Student: The target is a DUF3189 domain-containing protein from Halobacteroidaceae.

Its sequence: MKIIYYDSTGRYLAVIAAAIHLGQLDSNGGLPEWNQLEELTYFNSDDRIKAGEIIFIGRDQLGNDIYILGSEGVGGVIEKAISGIKRIFNIEVEDIFVDLTKYENWRFNLGLVIKSLNFSFLANRLIYNNLTDFFSEVKEIVSEIKGRQVDESNL

The starting minibinder: SIKEEFEQDDDLKELIKDPKMYMILLRLAVTYVNIDEPPEGVSEKSMKELEDLLDEAYEKFNN

A model of the two together, with the target as the first chain:
């Protein structure tokens, strides 16, 4: 199965979710420090991700392929767009698109603006605060998705 | 066409009026079509048409 975690940029919550799914982050503690998060591939990367690009991160132990995606302004229509693409191209891929954009608060959005102005230290602090606020929710979503895959594999 | 398919949905129809949003949706299509390698049922002609649309949308966005 193909599992695509997406947020508005593909550089923060989506990367964290993919890392938790693949066991690259310790899900039993709090959010790691920013410098540890920067060790994750694509985390806070400006030059490696384009909006709309589905990027492979890894494969879990059940053989599911794990991806990240930066949706920008199209997050609300991704499933409708994918439905149309599947119909036009006769694609039968089994996929799950996981919407993380609802965990991007006003601090996160302010952080993105500040980053575009090259004030990275302040931007990173604002983004990190948002990630900390929603880390528990992201862990729970990843756990739920992984739980579905275990149940389907036992059928 | 993919543009006509997107125009079947009211929300997609409104979004693709913005060249940036249309480019993002086309990039989504290109990368999704290639998600399963080798892709099954995808014609080379259809893929070329999609890639040409993305190139066109990219130029409109950057000009």
């Amino acid at each position: 199965m193909k599992i695509i975690y997406y947020d508005s940029t593909g550089r923060y919550l989506a990367v964290i979710a993919a890392a938790i799914h693949l066991g690259q982050l310790d899900s039993n503690g709090g959010l790691p420090e920013w410098n540890q998060l920067e060790e994750l591939t694509y985390f806070n990367s400006d030059d490696r991700i384009k909006a709309g690009e589905i990027i492979f991160i890894g494969r879990d132990q059940l053989g599911n392929d794990i991806y990240i995606l930066g949706s920008e302004g199209v997050g609300g229509v991704i499933e409708k767009a994918i439905s149309g693409i599947k119909r036009i191209f006769n694609i039968e891929v089994e996929d799950i698109f996981v919407d993380l954009t609802k965990y991007e608060n006003w601090r996160f959005n302010l952080g993105l603006v500040i980053k575009s102005l090259n004030f990275s230290f302040l931007a990173n602090r604002l983004i990190y605060n948002n990630l900390t606020d929603f880390f528990s929710e992201v862990k729970e979503i990843v756990s739920e998705i992984k739980g579905r895959q275990v149940d389907e594999s036992n059928l | 066409s993919i543009k006509e398919e997107f125009e079947q949905d009211d929300d997609l129809k409104e979004l693709i009026k913005d060249p940036k949003m249309y480019m993002i949706l086309l990039r989504l299509a290109v990368t999704y079509v290639n998600i399963d390698e080798p892709p099954e049922g995808v014609s080379e002609k259809s893929m070329k048409e999609l890639e040409d649309l993305l190139d066109e949308a990219y130029e409109k966005f950057n000009n």

Tutor: Every structure and every verdict on binding here comes from prediction, not measurement.

Student: What happens with L15M and I24R in the binder?

Tutor: The design scores below the start, which remains the current lead. Binder Ile24 rests against target Ala51, Glu72 and Val74, while arginine keeps only Glu72, hydrogen-bonding to its backbone. Binder Lys20 loses its salt bridge to that glutamate, and Met15 adds contact with target Val74. Position 24 may suit a compact hydrophobic residue, though either mutation could be responsible.

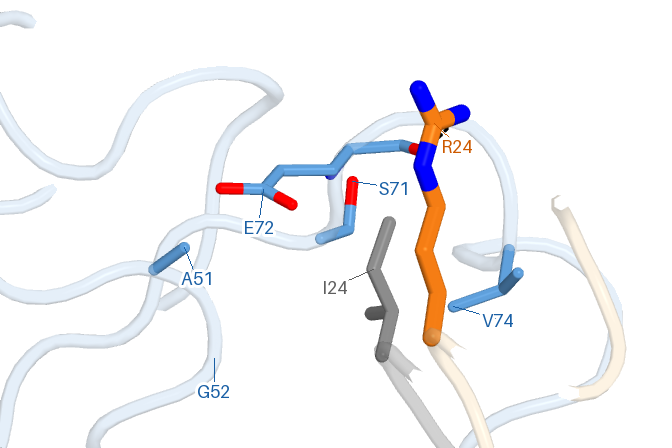
I24R near target Ala51, Glu72 and Val74, with the old side chain gray, the new one orange and target residues blue. These views use one predicted model apiece and draw its polar contacts as dashes; some don't hold up in repeat predictions, and the text doesn't count them.

Student: How about E5D with L15Q?

Tutor: That scores about level with the current lead, so neither is kept. The binder's shorter Asp5 lets go of target Gly84 but preserves the salt bridge to Arg87. Binder Gln15 still meets target Val77 and adds a hydrogen bond to the Gly73 backbone, with no evident net benefit.

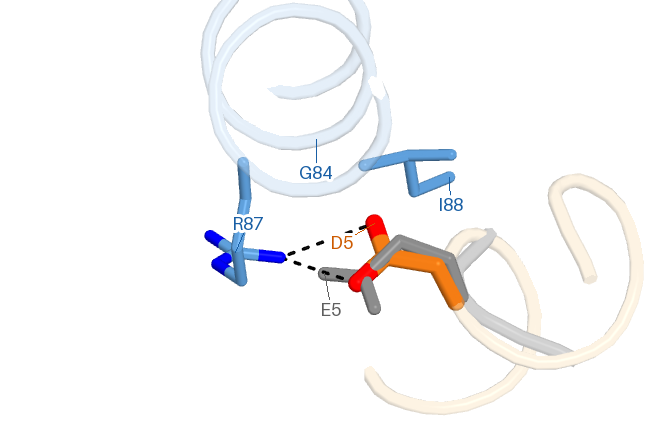
E5D beside target Gly84, Arg87 and Ile88.

Student: And Y32D with S46V?

Tutor: It scores far below the current lead. Binder Tyr32 lies among target Ile54, Ile82, Lys86, Ile91 and Phe97 and hydrogen-bonds to Asp95, while binder Ser46 touches target Phe89. The mutant cannot be placed reliably, so its contacts are unknown. A small acid plausibly suits neither that greasy pocket nor its negative Asp95.

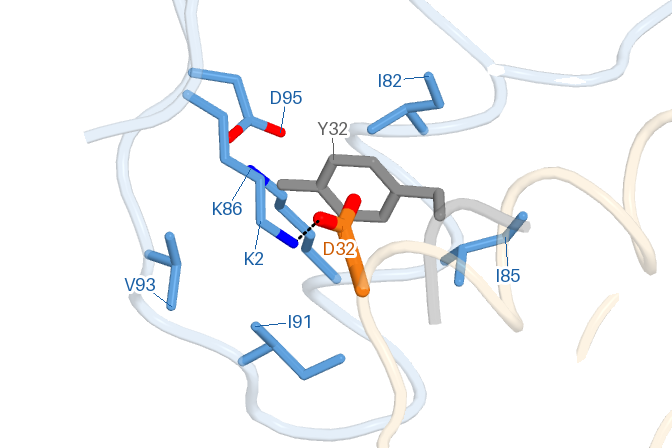
Y32D with target residues including Ile82, Lys86, Ile91 and Asp95.

Student: What do R27F and Y32R do?

Tutor: Together they score far below the current lead. Binder Arg32 forms a salt bridge with target Asp95 but gives up tyrosine's contacts with Lys86 and Phe97. Binder Phe27 stays against the target loop from Lys50 to Glu53, without arginine's hydrogen bond to the Ala51 backbone. The new charge pair apparently cannot offset what is lost.

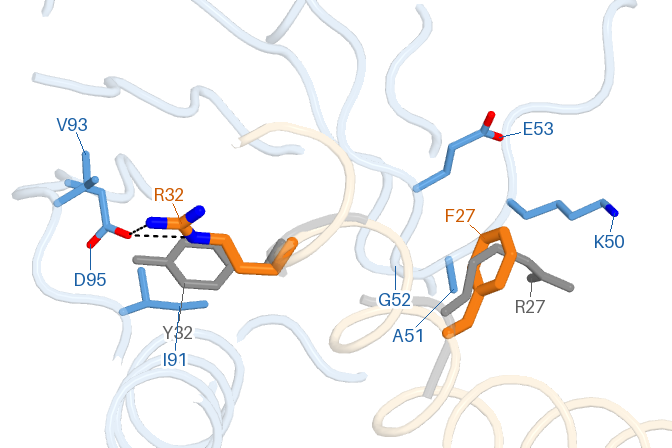
Y32R and R27F with target Lys50 through Glu53, Ile91, Val93 and Asp95.

Student: What about S1A and D9E?

Tutor: This design scores below the current lead. Binder residue 1 only grazes target Ile88 either way. Binder Glu9 still touches target Lys80 but lacks aspartate's salt bridge, and binder Ile35 leaves target Val93. These small shifts do not establish a cause.

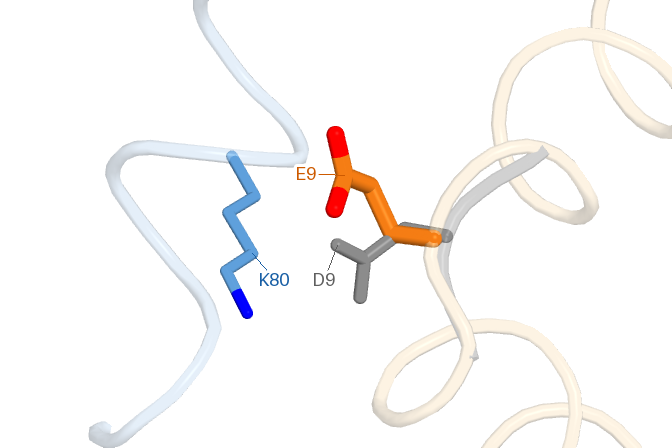
D9E next to target Lys80.

Student: How does S1I with V33F fare?

Tutor: It scores far below the current lead. Binder Ile1 remains peripheral. Binder Phe33 keeps valine's contacts with target Phe89 and Ile91 and adds Ile85, but binder Ile35 and Leu50 part from target Val93 and Phe89, respectively. The larger ring may disturb the packing around it.

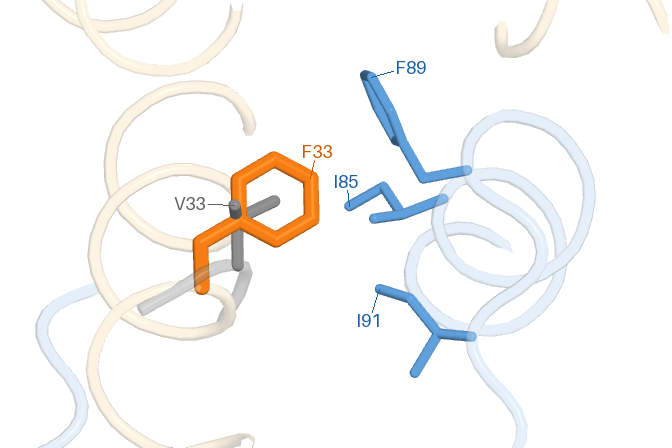
V33F among target Ile85, Phe89 and Ile91.

Student: Suppose the mutations are D9N and T31S?

Tutor: The score is essentially unchanged, and the current lead stays. Binder Asn9 loses the salt bridge to target Lys80, so that loss alone is unlikely to explain the D9E design. Binder Ser31 keeps threonine's hydrogen bond to the target's Ile54 backbone and drops the bond to Gly52, which seems dispensable.

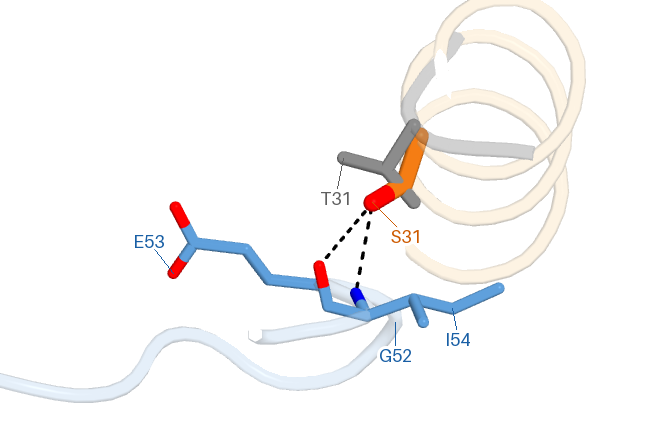
T31S against target Gly52, Glu53 and Ile54.

Student: What comes of E5K and Q8K?

Tutor: They score on a par with the current lead and are not carried forward. Binder Lys5 still touches target Ile88 but cannot pair with Arg87 as glutamate does. Binder Asp9 picks up that arginine instead, perhaps compensating. Binder position 8 has no lasting contact before or after.

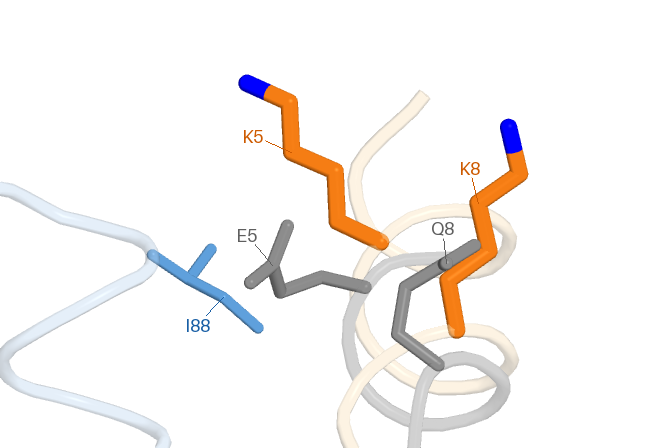
E5K and Q8K with target Ile88, the old binder overlaid on the new pose.

Student: And E5Y with T31A?

Tutor: This scores about even, leaving the current lead in place. Binder Tyr5 trades the salt bridge for packing against target Arg87 and a hydrogen bond to the Lys80 backbone. Binder Ala31 lacks threonine's hydrogen bonds but still fits against target Glu53 and Ile54. Small size may matter more there than a hydroxyl.

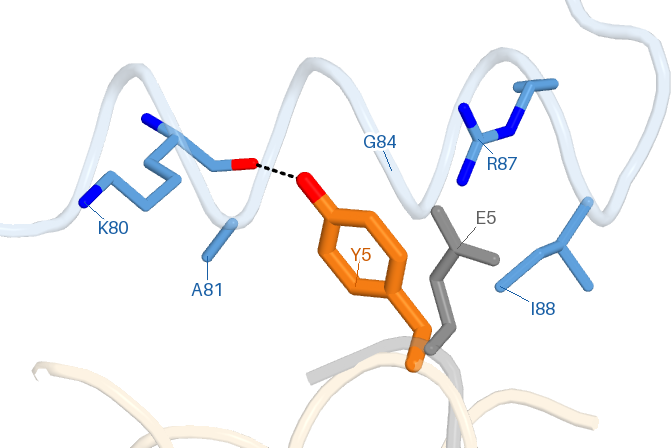
E5Y near target Lys80, Gly84, Arg87 and Ile88.

Student: What is the result of M21Y and L53I?

Tutor: The design scores above the current lead and takes its place, with both mutations carried forward. Binder Tyr21 covers target Gly73 and Val74 as methionine does, and binder position 53 has no stable contact in either form. Elsewhere, binder Val42 moves from target Phe89 to Glu53, and binder Ser43 gains contact with target Lys50 and a backbone hydrogen bond to Glu53. That loop shift may help, but neither mutation can be credited alone.

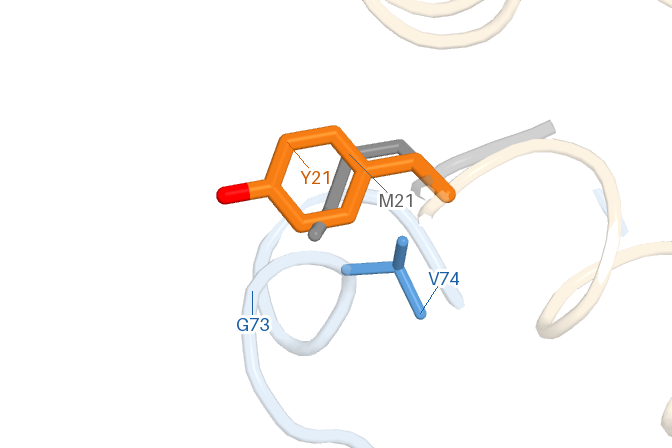
M21Y beside target Gly73 and Val74.

Student: From there, what about R27N and D36G?

Tutor: The pair scores below the current lead. Binder Asn27 retains the hydrogen bond to the target's Ala51 backbone but no longer reaches Lys50 or Glu53. Binder Gly36 forfeits aspartate's salt bridge to target Lys2, and the new contacts of binder Val42 and Ser43 disappear. Lost reach and lost charge could both contribute.

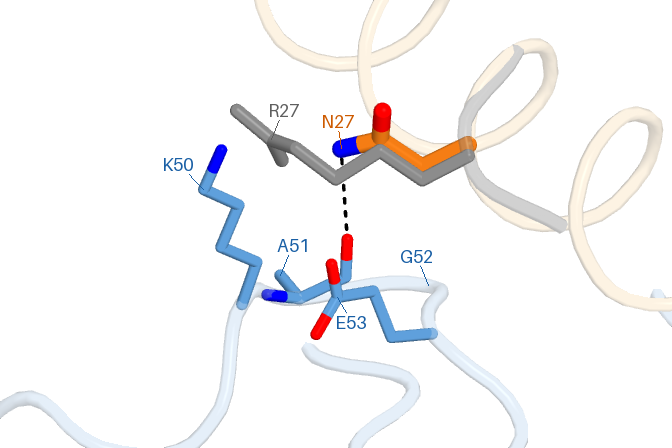
R27N along target Lys50, Ala51, Gly52 and Glu53.

Student: How do Y32F and F61L compare?

Tutor: They score far below the current lead. Binder Phe32 preserves most of tyrosine's packing but has no hydroxyl to bond with target Asp95. Binder Leu61 also loses phenylalanine's contact with target Phe89. Leaving the aspartate without its partner may be costly, though this design does not isolate that effect.

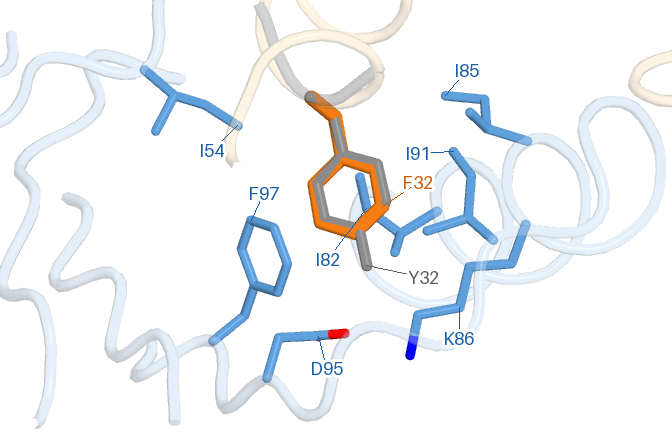
Y32F amid target residues including Ile54, Ile82, Asp95 and Phe97.

Student: What about E7L with K45M?

Tutor: That scores above the current lead, and later designs inherit both mutations. Neither binder position touches the target consistently, before or after, so the contacts do not explain the gain.

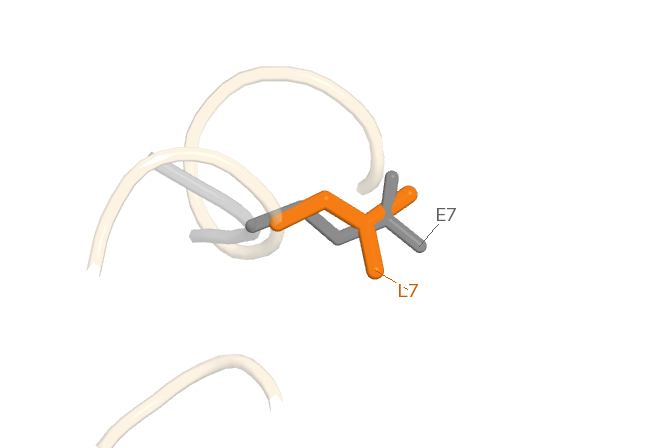
E7L, with no target residue near enough to draw.

Student: And L15F with F61K?

Tutor: The design roughly ties with the current lead and is set aside. Binder Phe15 extends leucine's contact with target Val74 to Val77 and Ala81, while binder Lys61 only brushes target Phe89, where phenylalanine makes fuller contact. The gain and loss may cancel, or both may be minor.

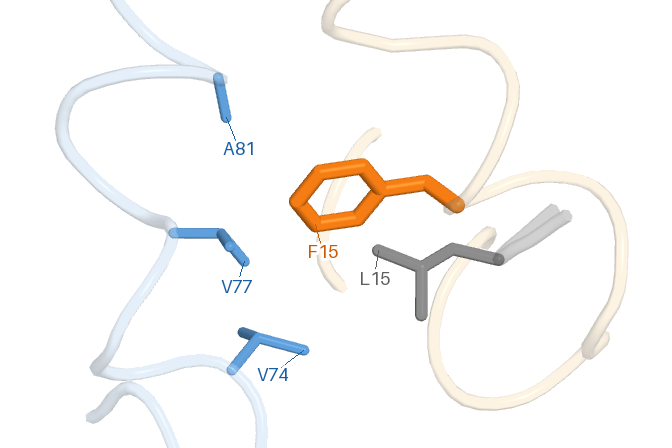
L15F with target Val74, Val77 and Ala81, the old binder overlaid on the new pose.

Student: Where do T31Q and F61Y land?

Tutor: Their score is far below the current lead's. Binder Gln31 keeps threonine's hydrogen bonds, and binder Tyr61 still meets target Phe89. However, binder Tyr21 leaves target Gly73, binder Arg27 leaves target Glu53, and binder Leu28 loses its backbone bond to target Gly52. Each loss also occurs in a design that scores level, so crowding by the longer glutamine is only a tentative explanation.

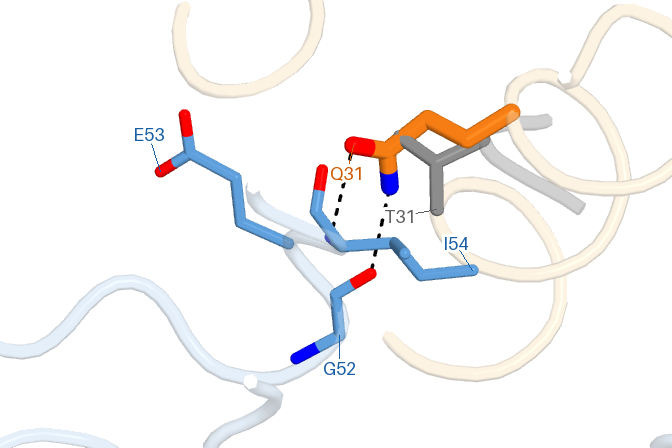
T31Q beside target Gly52, Glu53 and Ile54.

Student: What do N34F and F61A give?

Tutor: A design that scores above the current lead and replaces it. Binder Ala61 maintains contact with target Phe89 and adds a backbone hydrogen bond to Asn90, while binder Ser43 gains a hydrogen bond to target Glu53. The small alanine may let the helix approach more closely. Binder position 34 makes no persistent contact either way, but could contribute indirectly.

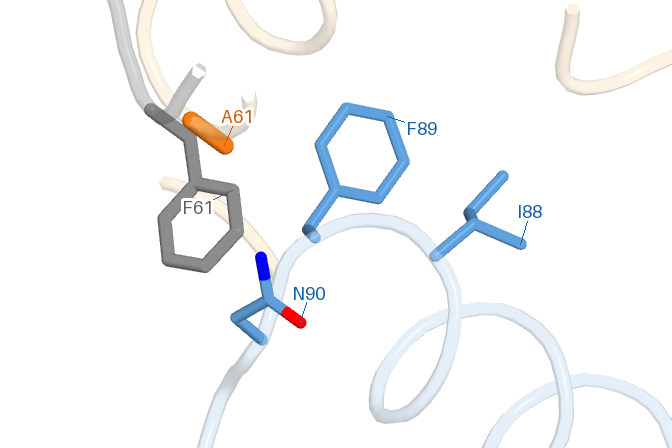
F61A near target Ile88, Phe89 and Asn90.

Student: How about F6M and R27Q?

Tutor: That combination scores far below the current lead. Binder Phe6 has no regular contact in this lead, and methionine only skims target Ile88. Binder Gln27 loses arginine's contact with target Glu53 and its bond to the Ala51 backbone. The salt bridges from binder Glu5 and Asp11 to target Arg87 and Lys80 also vanish. Arginine seems the best fit for that target loop, although every replacement comes with another mutation.

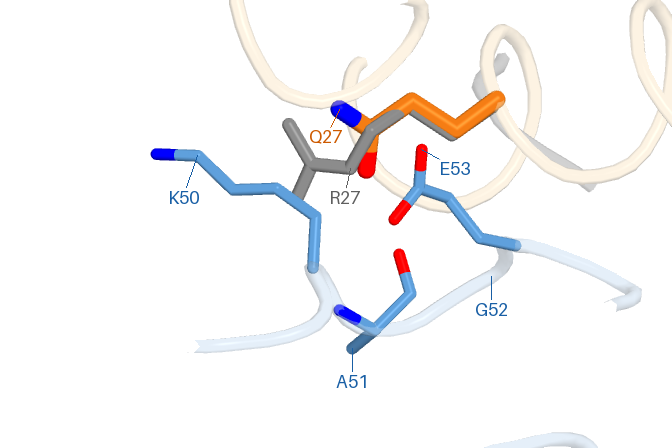
R27Q facing target Lys50, Ala51, Gly52 and Glu53.

Student: And F6V with Y32H?

Tutor: It scores below the current lead. Binder position 6 remains without steady contact. Binder His32 keeps the hydrogen bond to target Asp95 and most of tyrosine's packing. Having both a ring and a polar group may explain why the drop is milder than with aspartate, arginine or phenylalanine, while the smaller ring may fill the pocket less well than tyrosine.

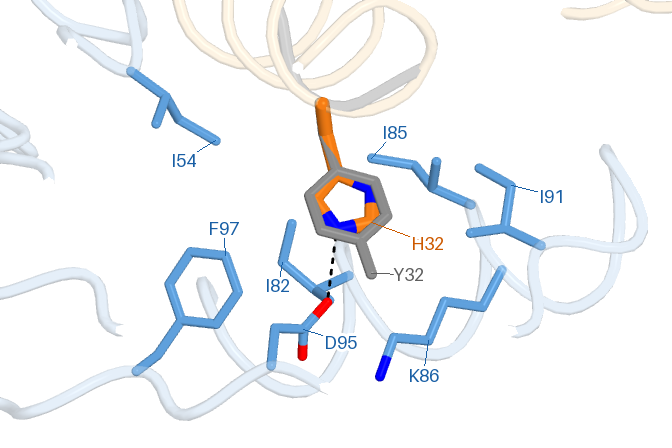
Y32H among target residues including Ile54, Ile85, Asp95 and Phe97.

Student: Which design is best overall?

Tutor: The one carrying E7L, M21Y, N34F, K45M, L53I and F61A. It scores far above the start, and its interface is predicted with confidence.

Its sequence: SIKEEFLQDDDLKELIKDPKYYMILLRLAVTYVFIDEPPEGVSEMSMKELEDILDEAYEKANN

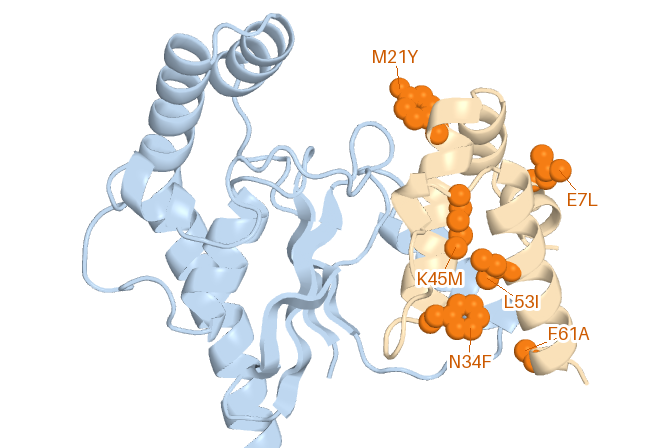
The whole final complex, with the target pale blue, the binder pale orange and side chains that differ from the start as orange spheres.

Student: What does this target want from a binder?

Tutor: The predictions favor a hydrophobic face on the binder's third helix, where Tyr21, Ile24, Leu25, Leu28, Ala29 and Val33 cover a target surface including Val74, Ile54, Ile82, Ile85 and Phe89. On that helix, they favor Tyr32 for filling the pocket while bonding to target Asp95, the long Arg27 for spanning target Lys50 to Glu53, and a small residue at 31.

Around this core, the best design sets binder Leu54, Ala57, Tyr58 and a small Ala61 against target Phe89, and the binder loop around Ser43 against target Arg48, Lys50 and Glu53. Salt bridges line the edge, though the one from binder Glu5 appears replaceable.

Because the mutations come in pairs, the cautions are inferences. In the binder, the predictions lean against replacing Tyr32 or Arg27, putting arginine at 24, and adding bulk at 31 or 33.